The target was a ribosomal protein eL8/eL30/eS12/Gadd45 domain-containing protein from Peptostreptococcaceae: MKSSVLTLLGFAAKSGNLVTGEDALVNEIRRNSLRLLIIAQDASDNTKKKLSDKAKSYGVDFYICFSKDEISRAIGKENRAAVGIKNAEFHKRLKELLGGEPYVKDKGI

The starting binder was an antibody Fv: VH: EVQLVESGGGVVQPGRSLRLSCAASGFTSSFGLMHWVRQAPGKGLEWVAVILTDVGVAYYADSVKGRFTISRDNSKSTLYLQMNNLRAEDTAVYYCARTDLGSEYDYYNPSTTLDYWGQGTLVTVSS VL: QSVLTQPPSVSAAPGQKVTISCSGSSSIMGYAGVSWYQQLPGTAPKLLIYDNSKRPSGIPDRFSGSKSGTSATLGITGLQTGDEADYYCGTDDNVGDILVFGGGTKLTVL

Backbone model:
């Protein structure tokens, strides 16, 4: 399950369908072009609050899951605390995987 | 029974085009990655292209980028590889393969595996 | 150049054990799982091992896999003449292609 989400994030990155970087993510949210946001569990409290508050204000689905290391390695980058999806079909598939069995829930149970 | 069956291989001259097909059957979900992998005679495996079937987004190895196009017709459960401007180095057996995505609970690491393989179709590019 | 390095060949007698290594840089052998494929002569490859060490249904437990650091290993015990094949490792390329393979290892059972 969780490897399927990270694999899809890596594929989204390689295909040019992934947004990363706090400023870029905020800009895409404000433009109403971001459909899904994933924030690392170990992102700073400031980053989590800033991005989640912005996502809530604009009606963007968001999840707090995975570590920065897991996200960064899956997308071939370093030190990435959050990523976003603009593509509707990627959003649909990621939401199906994330909404059914959240990473945090499976890891704690 | 899960099956992948390739067709459309043959002998063609350099610079010409060829279209491969891969018929898929027996899968319970259309959600997955479909790949083309090739193997030149006496050589190893080389990944060529992938498509995420429900999304329709594709990615290519540098060696074929701009010349090959992967596509699918989900209503026919069929994968295609359009190969243009063929070169001698494209001579290979072409396999279609599938990565299952979704419900497997023990997938904790990111990975792309080729869970199912067809038997391959030979493409020979020769003058 | 192959980004995953495998020995070109290994050999052993029936009943013996062999190991086949697969190594690469940390950027290639990172968090992604390693898979192993068996290709019997004249046939398509078949998945043997996924996620470093897991076996699909139908693969006997005399096939095993492990990964440590930037190296993965396929182990085959109780060698049979039917194990004579080419063996390939594969993994996701975190910074390049979606999937890369090792150059392959020919196993001869003598």
């Amino acid at each position: 399950m969780k490897s399927s989400v990270l694999t899809l994030l890596g594929f989204a990155a390689k295909s040019g369908n992934l947004v990363t970087g706090e400023d870029a993510l905020v800009n895409e949210i404000r433009r109403n072009s971001l459909r899904l946001l994933i924030i690392a569990q170990d992102a700073s409290d400031n980053t989590k609050k800033k991005l989640s508050d912005k996502a809530k204000s604009y009606g963007v689905d968001f999840y707090i899951c995975f570590s920065k290391d897991e996200i960064s390695r899956a997308i071939g980058k370093e030190n990435r605390a959050a990523v976003g999806i603009k593509n509707a079909e990627f959003h649909k598939r990621l939401k199906e995987l994330l909404g059914g069995e959240p990473y945090v829930k499976d890891k704690g149970i | 029974e899960v099956q992948l069956v390739e067709s459309g291989g043959g002998v063609v001259q350099p610079g010409r085009s060829l279209r491969l097909s891969c018929a898929a059957s027996g899968f319970t979900s259309s959600f997955g990655l479909m790949h083309w992998v090739r193997q030149a005679p006496g050589k190893g495996l080389e990944w060529v292209a992938v498509i995420l079937t429900d999304v329709g987004v594709a990615y290519y190895a540098d060696s074929v980028k701009g010349r090959f196009t992967i596509s699918r017709d989900n209503s026919k459960s069929t994968l295609y590889l359009q190969m243009n401007n063929l070169r001698a180095e494209d001579t290979a057996v072409y396999y279609c393969a599938r990565t299952d995505l979704g419900s497997e609970y023990d997938y904790y690491n990111p990975s792309t595996t080729l869970d199912y393989w067809g038997q391959g179709t030979l493409v020979t590019v020769s003058s | 150049q192959s980004v995953l390095t495998q020995p070109p060949s290994v050999s052993a007698a029936p009943g013996q054990k062999v190991t086949i290594s697969c190594s690469g840089s940390s950027s290639i052998m990172g968090y992604a799982g390693v898979s192993w494929y068996q290709q019997l002569p004249g046939t398509a490859p078949k998945l043997l091992i996924y996620d470093n060490s897991k076996r699909p249904s139908g693969i006997p437990d005399r096939f095993s896999g492990s990964k440590s650091g930037t190296s993965a290993t396929l182990g085959i015990t109780g060698l049979q003449t039917g194990d004579e094949a080419d063996y390939y490792c594969g993994t996701d390329d975190n910074v390049g292609d979606i999937l890369v393979f090792g150059g392959g290892t020919k196993l001869t059972v003598l």

The site was mostly helical, taking in the target's stretch from Ser3 to Ser15, along with Arg73, Glu89, Phe90 and Arg93. I'll label binder residues heavy or light, numbered sequentially along each chain; unlabelled residues are the target's. All the structures and outcomes here were computed, and none was confirmed by experiment.

We began with heavy V57T, in CDR-H2, where the valine lay against Phe11 and Phe90. The substitution did not alter predicted affinity, so the starting design remained the current lead. Threonine, similar in shape but more polar, kept only Phe11, suggesting that the Phe90 contact was dispensable here.

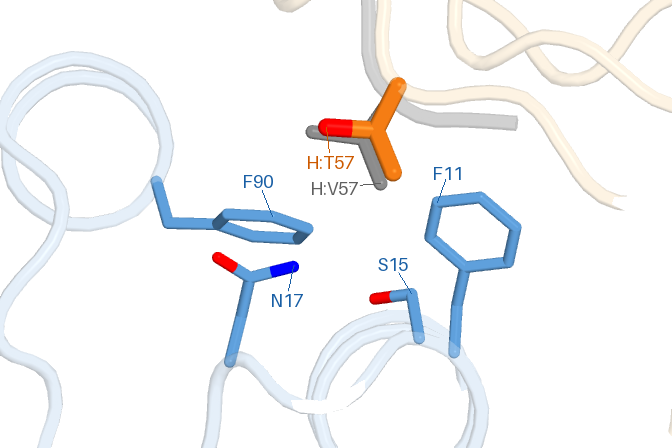
Heavy V57T near Phe11 and Phe90, with the old side chain gray, the new one orange and the target blue. Here and below, any dashes link polar atoms that lie close in one sampled model; the discussion ignores those that don't recur across predictions.

Round two tried heavy P110Y, replacing a CDR-H3 proline that rested on Leu6. What this did, basically, was leave predicted binding as it was, and it was set aside. The binder shifted, with the tyrosine meeting Thr7 and heavy Tyr108 reaching Arg73, perhaps an even trade.

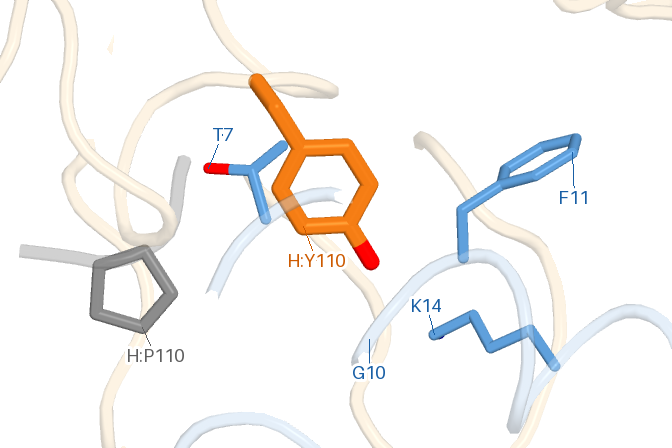
Heavy P110Y near Thr7 and Phe11, with the old binder overlaid on the new pose.

Round three combined heavy V55I, Y105S and N109T. The valine touched Glu89 and Phe90, while the two CDR-H3 residues only grazed Glu101 and Ser3, respectively. Predicted affinity turned out higher, making this the current lead. Isoleucine kept both partners, serine had no lasting contact, and threonine brushed Ser3 and Leu6. A larger hydrophobic side chain may have suited Phe90, but this round couldn't apportion credit.

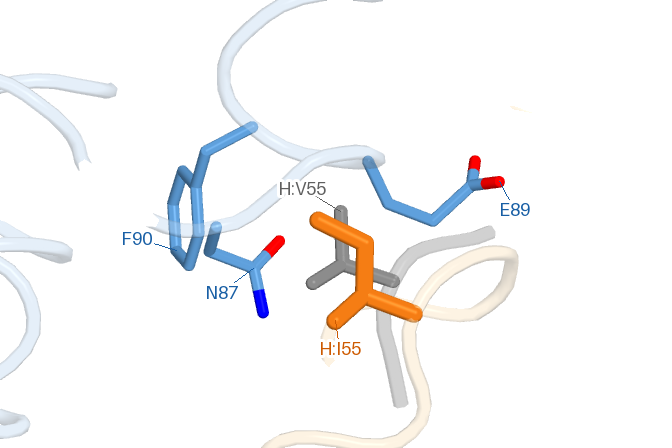
Heavy V55I beside Glu89 and Phe90.

Next came heavy V50Q and S111R. The valine sat on Phe11, and the serine's backbone hydrogen-bonded to Thr7. Modelled with the target, the variant seemed a much weaker binder and was dropped. Glutamine still met Phe11, but arginine lost the Thr7 bond and pressed against Lys14 as the pose moved. Charge repulsion was a plausible cause, as was a polar amide against an aromatic ring.

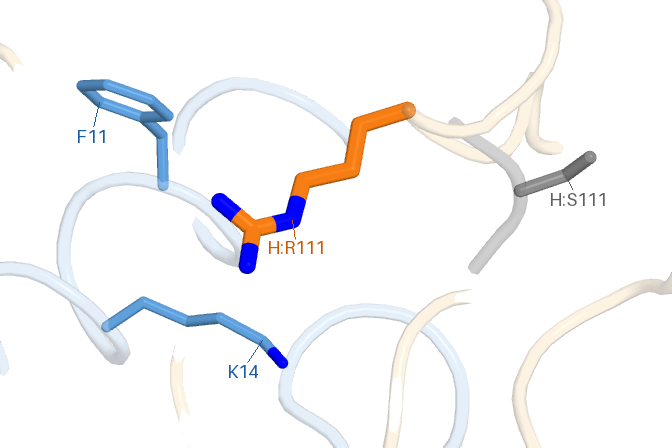
Heavy S111R near Phe11 and Lys14, with the old binder overlaid on the new pose.

Round five, heavy T109N, reversed just one earlier substitution, removing the threonine that brushed Ser3 and Leu6. Think of it as a downgrade to predicted binding; the threonine stayed. Asparagine found no stable partner, the binder moved, and heavy Leu52 and Val57 left Phe11. Branched threonine may therefore have mattered by shaping the loop.

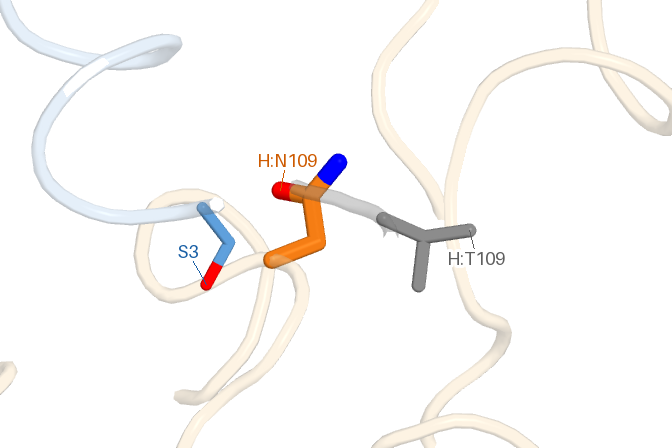
Heavy T109N near Ser3, with the old binder overlaid on the new pose.

Round six brought heavy T99D and T109L with light G96W. Heavy Thr99 had no consistent contact, heavy Thr109 skimmed Ser3 and Leu6, and light Gly96, in CDR-L3, skimmed Lys14. Together they sharply decreased predicted affinity and were discarded. The complex could not be modelled reliably, so there were no contacts to interpret. The added charge or either bulkier residue might have disturbed the loops.

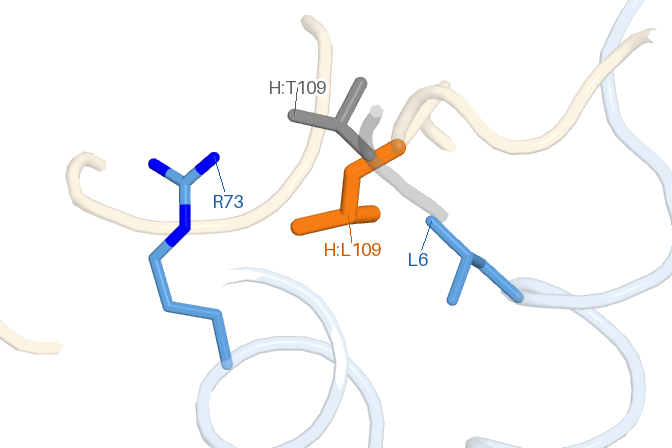
Heavy T109L near Leu6 and Arg73, with the variant overlaid on the earlier design's pose.

Then came heavy S30D, at a CDR-H1 position without a regular partner, and light Y31S, whose CDR-L1 tyrosine covered Arg73 and Ala74. What the pair did was boost predicted binding, and it became the current lead. Aspartate stayed off the target, the new serine retained Arg73, and heavy Ser111 gained Phe11. Removing the ring may have allowed closer seating, though neither substitution was tested alone.

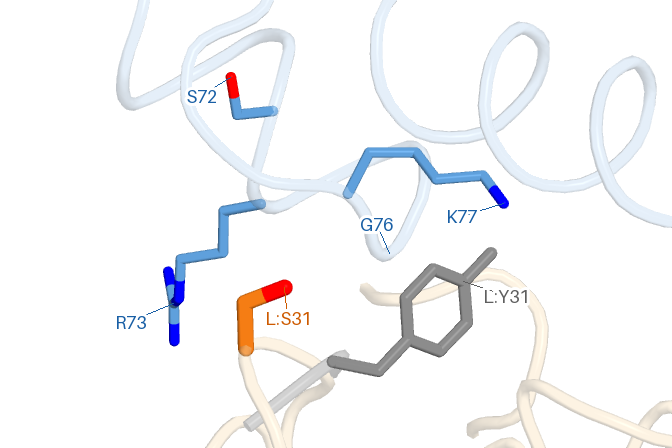
Light Y31S near Arg73 and Gly76, with the old binder overlaid on the new pose.

Round eight tried heavy S105P and S111T with light N94V. Heavy Ser105 bonded to Ser3 through its backbone, heavy Ser111 touched Phe11, and light Asn94 grazed Lys14 and Gly76. Computed affinity turned out lower, and the current lead stood. In a shifted pose, proline met Val5, threonine only brushed Ser3, and valine reached Lys14 and Gly76. Heavy Thr109 also lost a backbone bond to Thr7, so a distorted CDR-H3 may have outweighed the new contacts.

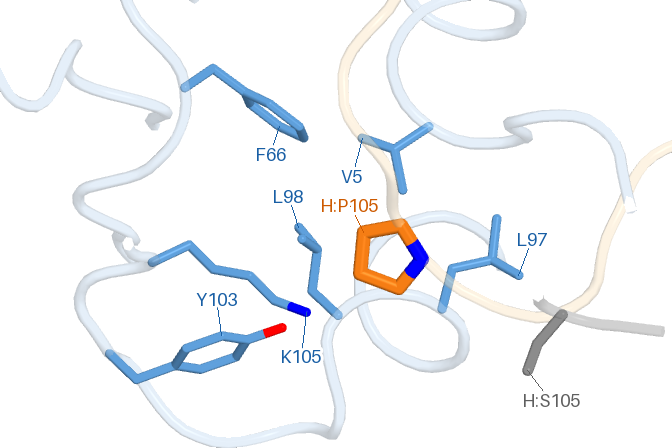
Heavy S105P near Val5 and Leu97, with the old binder overlaid on the new pose.

Round nine put heavy S111T with heavy Y108I and light N94L. The tyrosine lay on Leu6 and Ala74, the serine on Phe11, and the asparagine at the fringe of Lys14 and Gly76. This variant seemed a weaker binder in the model and was not kept. The pose moved again, leaving isoleucine and leucine with glancing contacts. Heavy Thr111 bonded to Thr7 through its backbone, while heavy Thr109 lost that bond. Both rounds cast suspicion on S111T, but both also made light position 94 hydrophobic.

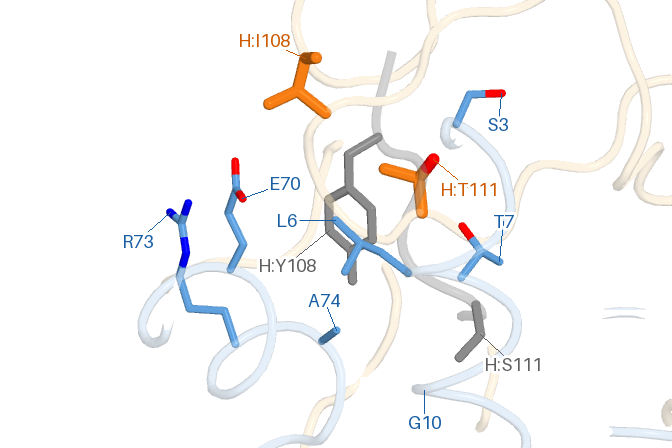
Heavy Y108I and S111T near Leu6, Thr7 and Ala74.

In round ten, heavy D106V replaced a CDR-H3 aspartate that scarcely reached Ser3. Think of this as a major downgrade to predicted binding; the aspartate stayed. Valine made no lasting contact, heavy Ser105 and Tyr107 lost their backbone bonds to Ser3, and heavy Tyr108 left Ala74. The aspartate probably helped hold its neighbours in position.

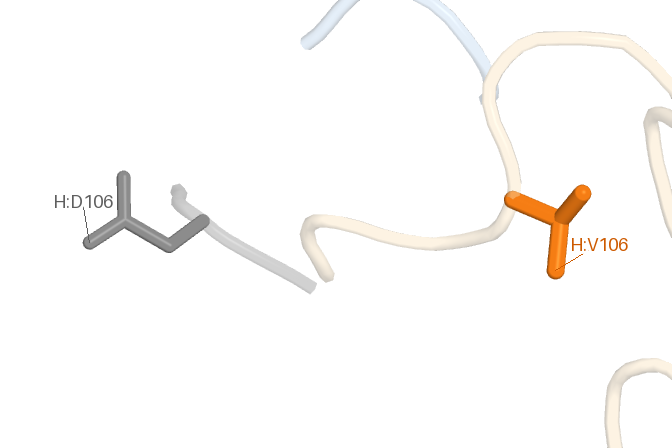
Heavy D106V, with the old binder overlaid on the new pose and no target residue near enough to draw.

Round eleven changed the light chain, with I28N, D92F and I98P. Light Ile28 had no stable contact, light Asp92 formed a salt bridge with Lys14, and light Ile98 touched Phe11 and Lys14. The substitutions increased predicted affinity, and all three entered the current lead. Asparagine stayed off the target, proline kept both partners, and phenylalanine spread across Gly10, Phe11 and Lys14. As the binder resettled, heavy Tyr59 hydrogen-bonded to Phe11's backbone. Covering the flat glycine surface and lysine's hydrocarbon stem may have been worth more than the salt bridge, though no substitution was isolated.

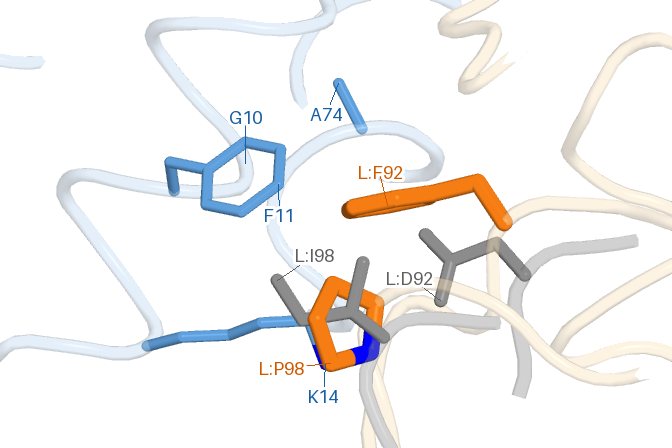
Light D92F and I98P near Gly10, Phe11 and Lys14, with the old binder overlaid on the new pose.

Next was heavy T112V alone, at a CDR-H3 threonine against Phe11. What it did was boost predicted binding, giving us a new current lead. Valine kept that contact, although heavy Val50 lost its own with Phe11. Swapping a hydroxyl for a methyl preserved the shape and probably suited the aromatic ring better.

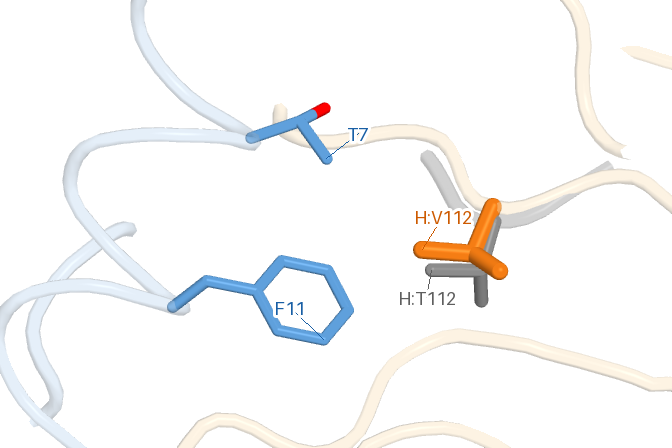
Heavy T112V beside Thr7 and Phe11.

Round thirteen tried heavy G102V, where the glycine's backbone bonded to Ser4. Predicted affinity turned out essentially unchanged, and we kept glycine. Valine made the same bond, which presumably needed no particular side chain.

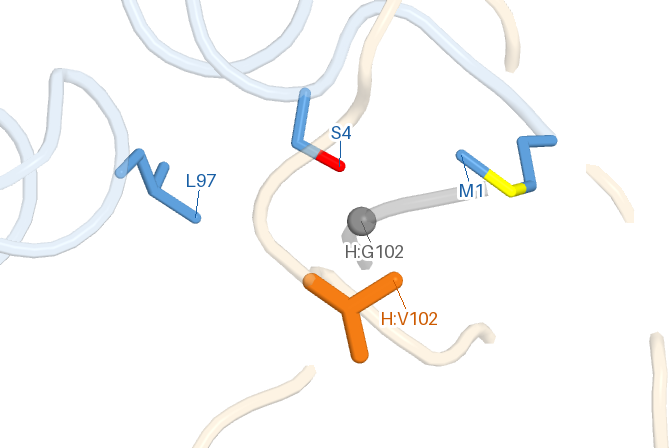
Heavy G102V near Met1, Ser4 and Leu97.

Heavy Y108D then replaced a tyrosine that now lay against Lys2 and Glu70. The modelled variant seemed no different as a binder and was not adopted. Aspartate still touched Glu70 despite their like charges, perhaps because solvent or nearby Lys2 softened the repulsion.

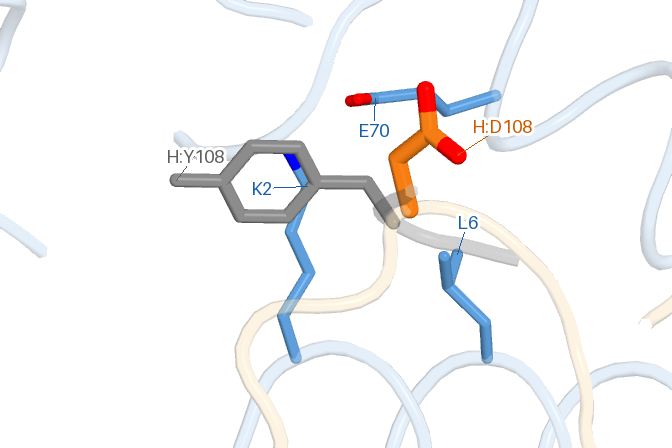
Heavy Y108D near Lys2 and Glu70.

Round fifteen joined heavy Y108D to heavy Y107S and light N94T. Heavy Tyr108 touched Lys2 and Glu70, heavy Tyr107 had no regular partner, and light Asn94 bonded to Arg73's backbone and touched Gly76. Think of the set as neutral for predicted binding; the current lead held. Aspartate kept both partners, serine grazed Lys2 and Ser3, and threonine kept Gly76 while its backbone bonded to Lys14. One hydrogen bond may simply have replaced another.

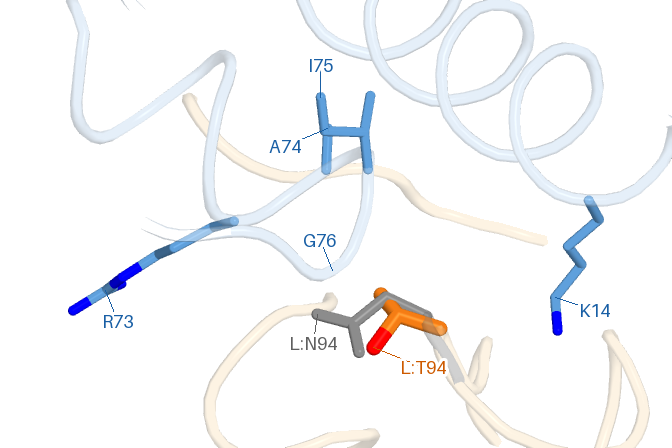
Light N94T near Lys14, Arg73 and Gly76.

Round sixteen combined heavy L33I with light S31N and D97Y. The leucine rested on Phe11, the serine on Arg73, and the aspartate brushed Lys14. These decreased predicted affinity and were dropped. Each replacement kept its partner, but heavy Phe31 lost Leu8, Arg93 and Leu97. Isoleucine's branching may have displaced that nearby ring, though the light substitutions could also have been responsible.

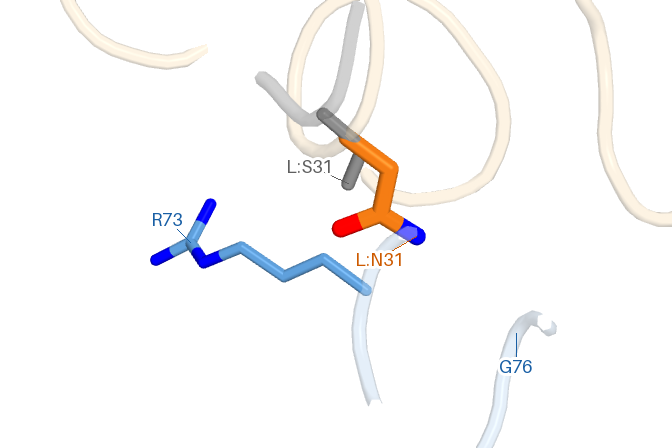
Light S31N near Arg73 and Gly76.

Round seventeen tried heavy Y107S with light N52D and N94T. Of the old residues, only light Asn94 had steady contacts, with Arg73 and Gly76. The set left predicted binding about as it was and was not carried forward. Serine made a backbone bond with Ser3, the CDR-L2 aspartate stayed clear, and threonine touched Ala74 and bonded through its backbone to Lys14. Again, the exchanges apparently balanced.

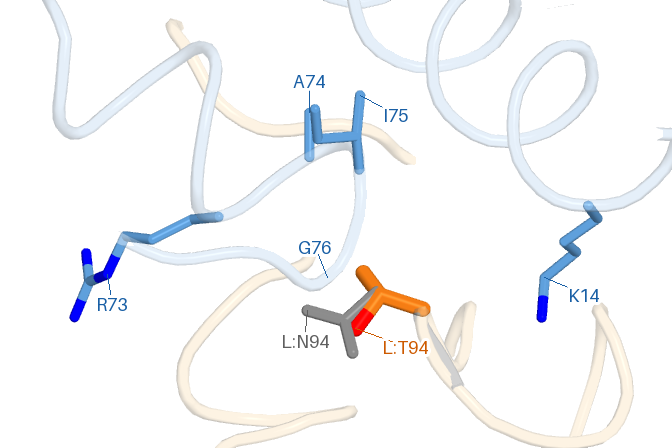
Light N94T near Lys14, Arg73 and Ala74.

The best design was therefore the one from round twelve, carrying heavy S30D, V55I, Y105S, N109T and T112V, and light I28N, Y31S, D92F and I98P. It was predicted to bind far better than the start, with a confidently modelled interface.

Here is its sequence: VH: EVQLVESGGGVVQPGRSLRLSCAASGFTSDFGLMHWVRQAPGKGLEWVAVILTDIGVAYYADSVKGRFTISRDNSKSTLYLQMNNLRAEDTAVYYCARTDLGSESDYYTPSVTLDYWGQGTLVTVSS VL: QSVLTQPPSVSAAPGQKVTISCSGSSSNMGSAGVSWYQQLPGTAPKLLIYDNSKRPSGIPDRFSGSKSGTSATLGITGLQTGDEADYYCGTFDNVGDPLVFGGGTKLTVL

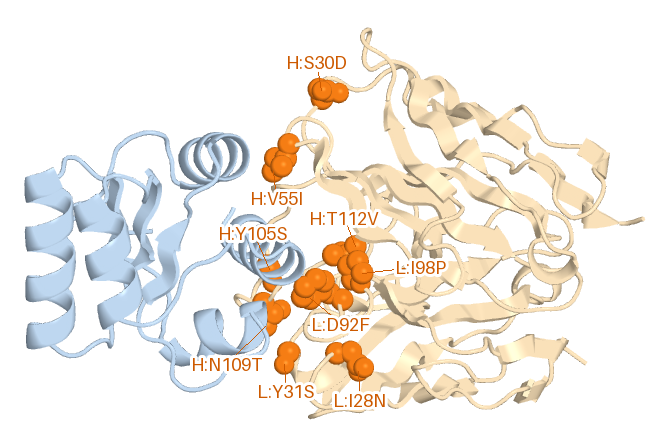
The whole final complex, with the target pale blue, the binder pale orange and side chains that differ from the start as orange spheres.

So what did this target want? The predictions favored nonpolar side chains around Phe11: heavy Leu33, Leu52 and Val112, and light Phe92 and Pro98, with heavy Tyr59 adding hydrogen bonds. On the neighbouring patch, heavy Phe31 and Ile55 covered Leu8, Phe90 and Leu97 between them, and heavy Asp54 paired with Arg93. Beside Arg73, a small serine at light 31 sufficed.

In CDR-H3, the predictions favored keeping heavy Asp106 and Thr109, probably to support backbone bonds to Ser3, Ser4 and Thr7. Heavy positions 102, 107 and 108 tolerated the changes tried. They argued against valine at heavy 106 and asparagine at heavy 109 and, less certainly because those substitutions came in groups, against enlarging heavy Ser111, placing positive charge beside Lys14, or making light 94 hydrophobic.